Side-chain requirements for a nanobody against a HUMPS family protein

A surface that mixes charged side chains, hydrophobic groups and exposed backbone poses a chemical problem: a binder must cover the nonpolar parts without leaving buried polar groups unpaired. The target here, an orotidine 5'-phosphate decarboxylase / HUMPS family protein from Gammaproteobacteria, presented such a surface. All structures and changes in binding described here were computed, not measured.

Target sequence: MSRPLLQLALDHSSLEAAQRDVTQLKDSVDIVEAGTILCLNEGLGAVKALREQCPDKIIVADWKVADAGETLAQQAFGAGANWMTIICAAPLATVEKGRAMAQRCGGEIRIELFG

Starting nanobody: QVQLVESGGGLVQPGGSLRLSCAASGFTFDSYDSYNMGWFRQAPGQGLEAVAAVRYDGSETYYADSVKGRFTISRDNSKNTLYLQMNSLRAEDTAVYYCAAELHRRFSVVPGVVYWGQGTLVTVSS

Predicted complex (target, then binder):
């Protein structure tokens, strides 16, 4: 059994601050998460920038999706995320459409119970 | 390896009650006390629907609108067990019910549900 995966969660309000931490820590972690706060402040570009900075890490778009699952999944995976979060309270259609898009893009939906 | 095993499903008449249990075992580097727990269900021909969830420490719960007032989620951390009390059952509650575990973010390296049970069938029929 391999060791547990390590995650760097980036809940900064600016991409500059997040990337500074990534520079210091990326070689010590397996997963880099573009947090909800970061993505609300910096948009899709945060995911793209983190993918460019970390070409070989698992990138999480922690968007806590509640609606528009297909569109948001397409955007997250297109920007370079491996995983996108959907909250468990989201409508069934949102989850299923997000999963269908993930399958097409080679990404994965992660369902969060409490975010 | 963590395992989640559901039990308590079966056939019940409309208006009846059932109590589902989910026994969790196999923890190596963490414990049941670190996990948010939930119940999901899948009716024939439908996708997976979140039914209820409870925070790792029991302090917060979630219920789908379709089950509020009828279902109660609870957990017993001393027994590594999750429960779903289902009252006033309706035909539309017929589904396979799955236990799910999500490592809470204060302990987490991976977001979202990481373990699923195999499911227990609940059939509500006259």
């Amino acid at each position: 059994m391999s060791r547990p995966l390590l995650q760097l969660a980036l809940d900064h309000s600016s991409l500059e601050a997040a990337q500074r931490d990534v520079t210091q820590l990326k070689d010590s972690v397996d997963i880099v998460e573009a947090g909800t706060i970061l993505c609300l402040n910096e948009g899709l570009g945060a995911v793209k920038a983190l993918r460019e900075q970390c070409p070989d890490k698992i990138i999480v778009a922690d968007w806590k999706v509640a609606d528009a699952g297909e569109t948001l999944a397409q955007q997250a995976f297109g920007a370079g995320a491996n995983w996108m979060t959907i909250i468990c309270a989201a409508p069934l259609a949102t989850v299923e459409k997000g999963r269908a898009m993930a399958q097409r893009c080679g990404g994965e939906i992660r369902i969060e119970l409490f975010g | 390896q963590v395992q989640l095993v559901e039990s308590g499903g079966g056939l019940v008449q409309p208006g009846g009650s059932l109590r589902l249990s989910c026994a969790a075992s196999g923890f190596t580097f963490d414990s049941y006390d670190s996990y948010n727990m939930g119940w999901f269900r899948q009716a024939p021909g439908q996708g997976l629907e979140a039914v209820a969830a409870v925070r790792y420490d029991g302090s917060e719960t979630y219920y789908a609108d379709s089950v509020k007032g009828r279902f109660t989620i609870s957990r017993d951390n001393s027994k590594n067990t999750l429960y779903l009390q289902m009252n006033s059952l309706r035909a539309e509650d017929t589904a396979v019910y799955y236990c799910a575990a999500e490592l809470h973010r204060r302990f987490s390296v991976v977001p979202g549900v990481v373990y699923w049970g195999q499911g227990t069938l609940v059939t509500v029929s006259s």

Numbering is sequential along each chain rather than by an antibody scheme, and residues belong to the binder unless marked as the target's. In the starting model, framework, CDR1 and CDR2 residues gathered around target C88, L113 and F114, while CDR3 ran along target residues 110 to 113. Each variant was made from, and compared with, the working design, meaning the best design up to that point.

In the variant with E to Q at position 102 and P to V at position 111, predicted recognition of the target was far poorer. E102 had hydrogen-bonded to the backbone of target L113 and F114, and P111 had rested against target W83 and T85. No reliable binding geometry emerged, so the loss could not be traced to either mutation.

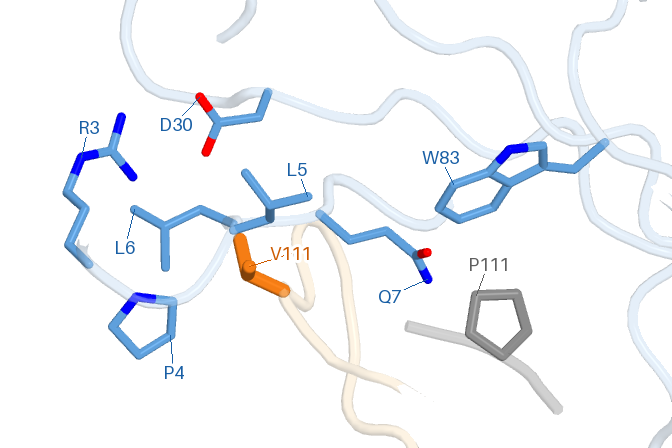
P to V at position 111 is overlaid on the earlier pose near target L5, Q7 and W83, with the old side chain gray, the new one orange and target residues blue. In every panel, a dashed line is a polar contact in that particular model; the text goes by what most predictions agree on, which may be fewer bonds.

With V to G at position 109 and P to G at position 111, the prediction was improved binding. V109 had only grazed target L5 and Q7. G111 gave up the packing on target W83 and T85 but kept a backbone hydrogen bond to target R110, and V110 gained contact with target Q7. A more flexible loop may have settled more easily. Both mutations entered the working design.

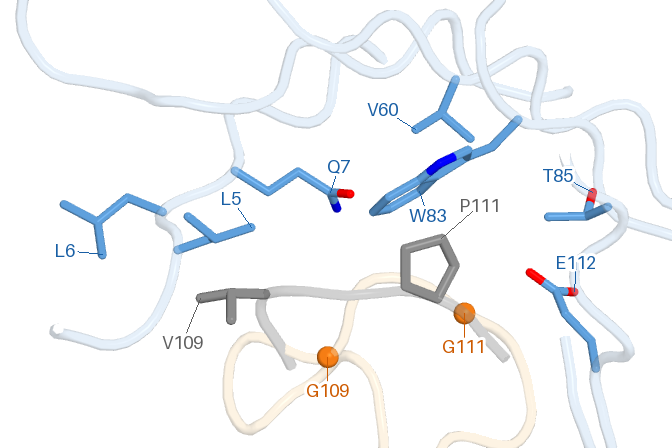
V to G at position 109 and P to G at position 111 are shown with target Q7, W83 and T85.

Mutation of V to E at position 114 raised the predicted affinity and was carried forward. Both side chains only brushed target R110, and F29 lost contact with target M1, so the contacts did not explain the gain. Longer-range attraction to the arginine or better solvation may have contributed.

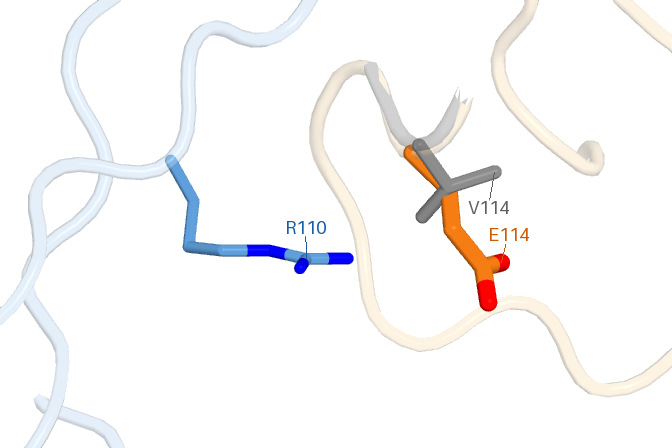
V to E at position 114 is shown beside target R110.

With E to K at position 102 and G to Y at position 112, the modelled grip loosened sharply. K102 lacked the glutamate's hydrogen bonds to the target backbone, while Y112 lay against target P4, L5 and L6 in a shifted pose. New hydrogen bonds from N36 and L48 apparently did not compensate.

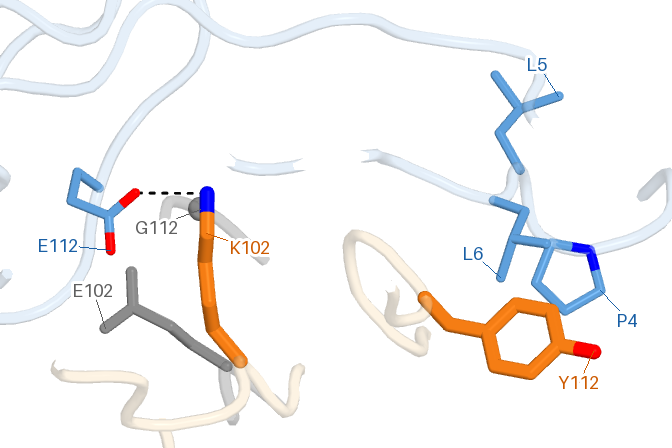
E to K at position 102 and G to Y at position 112 are shown near target P4, L5, L6 and E112, with the old binder overlaid on the new pose.

In the variant with Y to M at position 62 and G to E at position 109, computed recognition was much poorer. Y62 had covered target C88 and A89, whereas methionine scarcely reached the target. E109 gained a backbone hydrogen bond to target Q7, as did S108. Loss of the ring or the added charge could have outweighed those bonds.

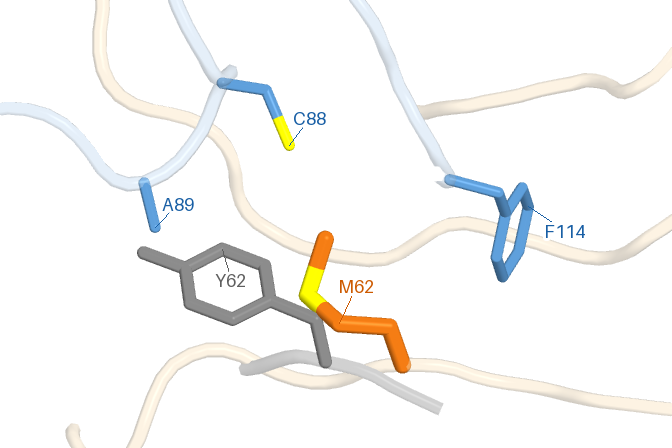
Y to M at position 62 is shown with target C88, A89 and F114.

When R to T at position 55 and G to P at position 111 were introduced, predicted binding improved. T55 packed against target F114, which the arginine had hardly touched. The restored proline kept the backbone bond to target R110 and now sat against target E33, D62 and T85, while V110 added its own backbone bond to target R110. Closer packing at either site could have accounted for the gain, and both mutations joined the working design.

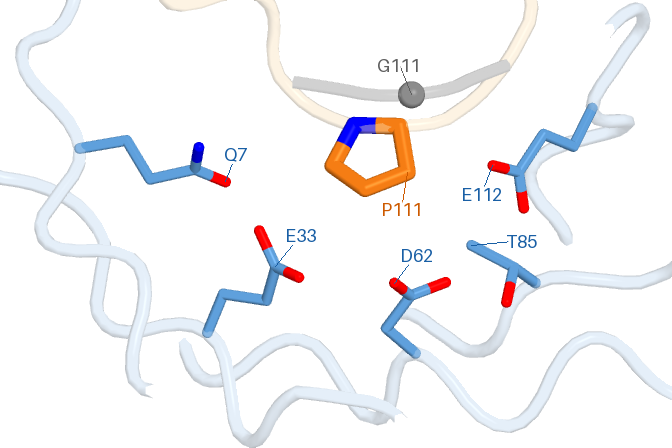
G to P at position 111 is shown with target E33, D62 and T85.

Mutation of E to K at position 102, this time alone, greatly lowered the predicted affinity. E102 lay close to the like charge of target E112, so a lysine might have seemed a better partner. It retained packing on target L113, however, while losing the hydrogen bonds to the backbone of target L113 and F114. Accepting bonds from backbone amides, which a lysine side chain cannot do, probably mattered more than relieving the repulsion.

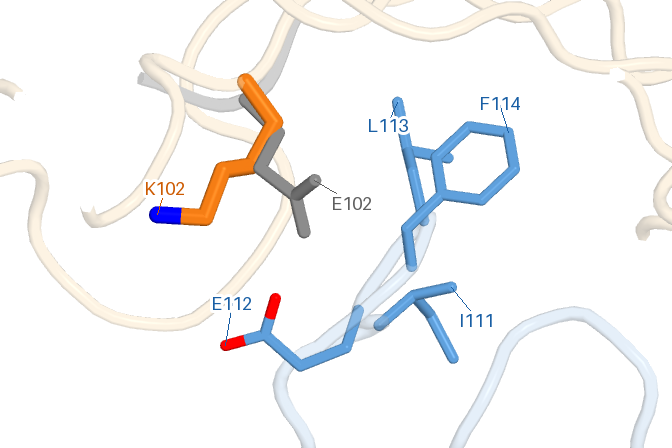
E to K at position 102 is shown with target E112, L113 and F114.

The predicted grip of the variant with Y to F at position 62 and G to K at position 112 loosened greatly. Y62 had contacted target C88, A89 and F114, and G112 had made a backbone hydrogen bond to target R110. The variant could not be placed with confidence, leaving the roles of the missing hydroxyl and the added lysine unresolved.

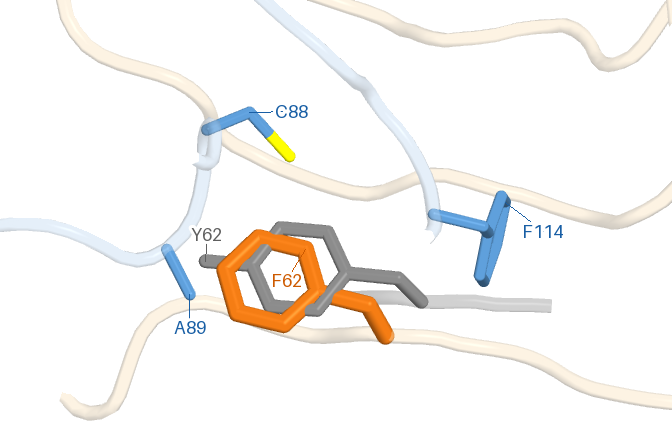
Y to F at position 62 is shown with target C88, A89 and F114.

With R to H at position 105 and G to Y at position 112, modelled recognition was far poorer. R105 had formed salt bridges with target D11 and E33, whereas histidine held no persistent contact. Y112 hydrogen-bonded to target Q7 and E33 and packed broadly across the strands, but E60, Y62 and E102 lost interactions with target F114. The tyrosine's new contacts apparently could not replace those given up.

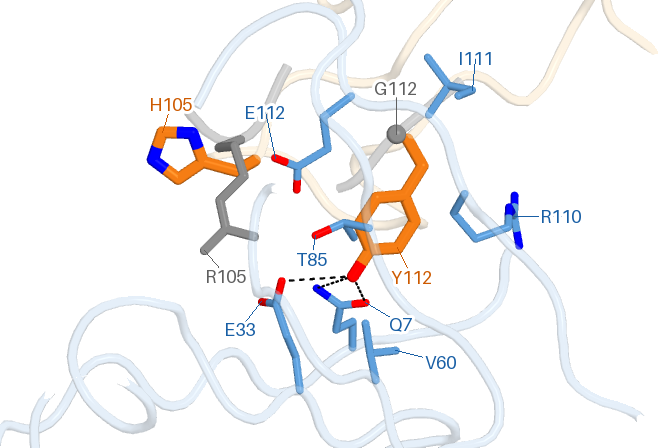
R to H at position 105 and G to Y at position 112 are shown with target Q7, E33, T85 and R110.

For E to H at position 102, the prediction was severely impaired binding. Histidine still packed on target E112 and L113 and bonded to the backbone of target L113, but the bond to target F114 disappeared, as did V110's contacts with target Q7 and R110. Together with the lysine result, this suggested that a carboxylate suited this stretch of backbone and helped to seat the loop.

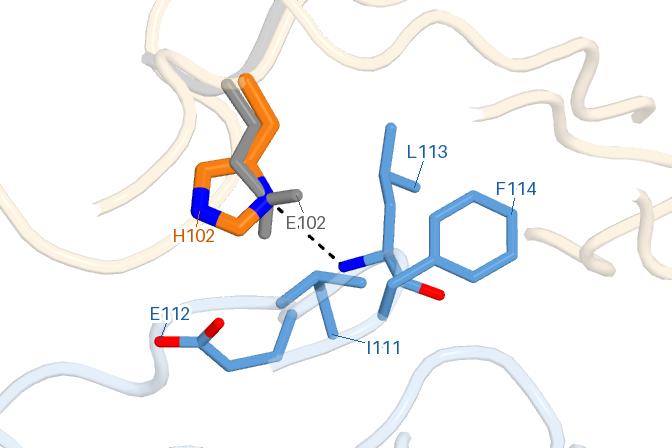
E to H at position 102 is shown with target E112, L113 and F114.

Combining F to I at position 29 with P to H at position 111 sent the predicted affinity steeply down. I29 preserved the contact with target P4, and H111 formed hydrogen bonds to target E33 and E112. Its neighbours V110 and G112, however, lost their backbone bonds to target R110. The larger ring may have displaced the loop, although its effect was not isolated.

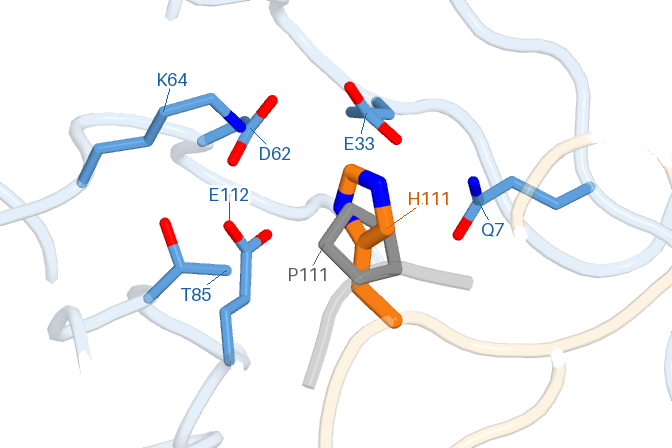
P to H at position 111 is shown with target E33, D62 and E112.

With N to D at position 36 and P to G at position 111, the modelled grip neither tightened nor loosened appreciably, and the working design was retained. D36 still lay against target F114. The proline's packing and E102's bond to target F114 were lost, while R105 gained a salt bridge to target E112 and V110 reached target I31. These changes may have offset one another.

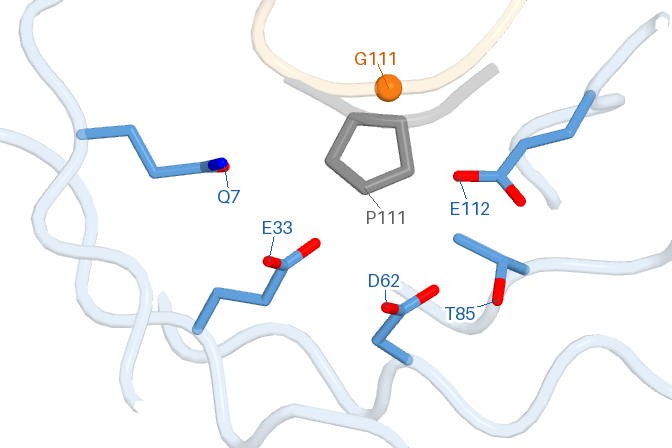
P to G at position 111 is shown with target E33, D62, T85 and E112.

In the variant with T to M at position 55, predicted recognition was intact but no better, so threonine stayed. Both side chains packed against target F114, suggesting that this contact accommodated uncharged residues of different lengths.

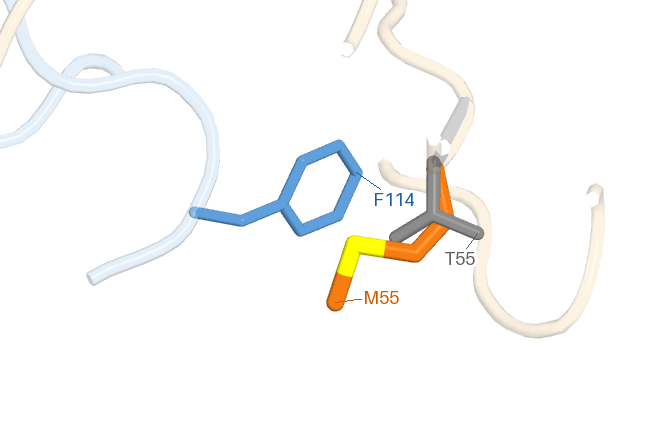
T to M at position 55 is shown beside target F114.

When N to D at position 36 was paired with G to I at position 112, computed binding was heavily impaired. No dependable pose remained in which to follow their contacts with target F114 and R110. Because D36 had been tolerated alongside G111, suspicion fell on the branched isoleucine, which may have crowded the target strand.

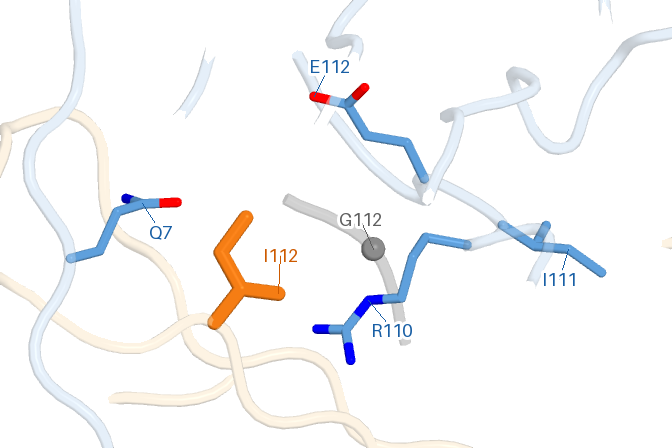
G to I at position 112 is overlaid on the earlier pose near target Q7, R110, I111 and E112.

Mutation of N to Y at position 36 and T to S at position 55 markedly reduced the expected affinity. N36 and T55 had both touched target F114, but the variant adopted a different pose in which neither replacement held a steady contact. Tyrosine may have been too large for that space, or serine too small.

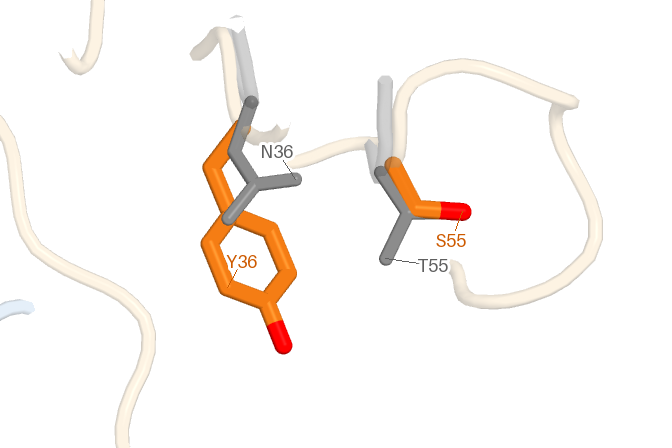
N to Y at position 36 and T to S at position 55 are shown with the old binder overlaid on the new pose and no target residue near enough to draw.

With N to Y at position 36 and V to W at position 113, the predicted grip was far looser. N36 had adjoined target F114, while V113 had paired its backbone with target I111 and packed on target L113. Crowding by either aromatic ring was plausible, but there was no trustworthy pose to confirm it.

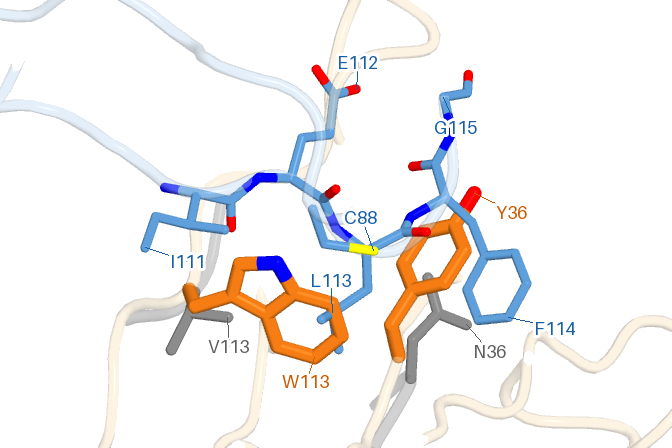
N to Y at position 36 and V to W at position 113 are overlaid on the earlier pose near target C88, I111, L113 and F114.

The best design overall carried R to T at position 55, V to G at position 109 and V to E at position 114, with proline back at position 111. It was predicted to bind far better than the starting nanobody, and its interface was modelled with confidence.

Final sequence: QVQLVESGGGLVQPGGSLRLSCAASGFTFDSYDSYNMGWFRQAPGQGLEAVAAVTYDGSETYYADSVKGRFTISRDNSKNTLYLQMNSLRAEDTAVYYCAAELHRRFSGVPGVEYWGQGTLVTVSS

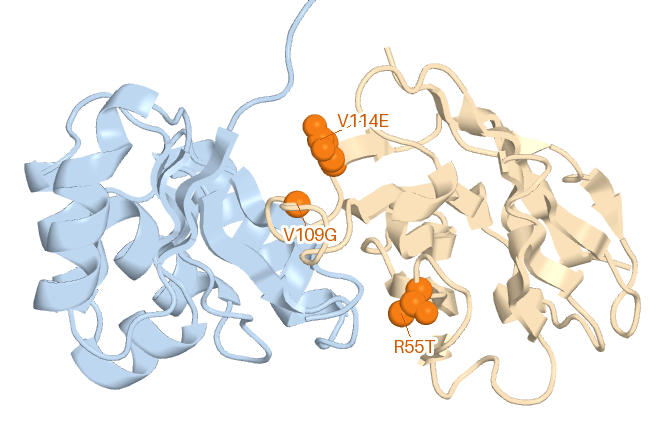
The whole final complex is shown with the target pale blue, the binder pale orange and the side chains that differ from the start as orange spheres.

Taken together, the predictions favored a CDR3 whose residues 110 to 113 made backbone hydrogen bonds to target R110 and I111. This went with compact residues: glycine at 109 and 112, valine at 110 and 113, and proline or possibly glycine at 111. The clearest side-chain preference was glutamate at 102, facing the backbone of target L113 and F114, and glutamate also outperformed valine at 114. Arginine at 105 against target D11 and E33, and tyrosine at 62 over target C88, A89 and F114, appeared worth keeping, though both were changed only in paired mutations. Around target F114, the models accepted threonine or methionine at 55 and asparagine or aspartate at 36. They argued against lysine or histidine at 102 and, less directly, against bulky side chains at 36 and at 111 to 113, even where these made new contacts.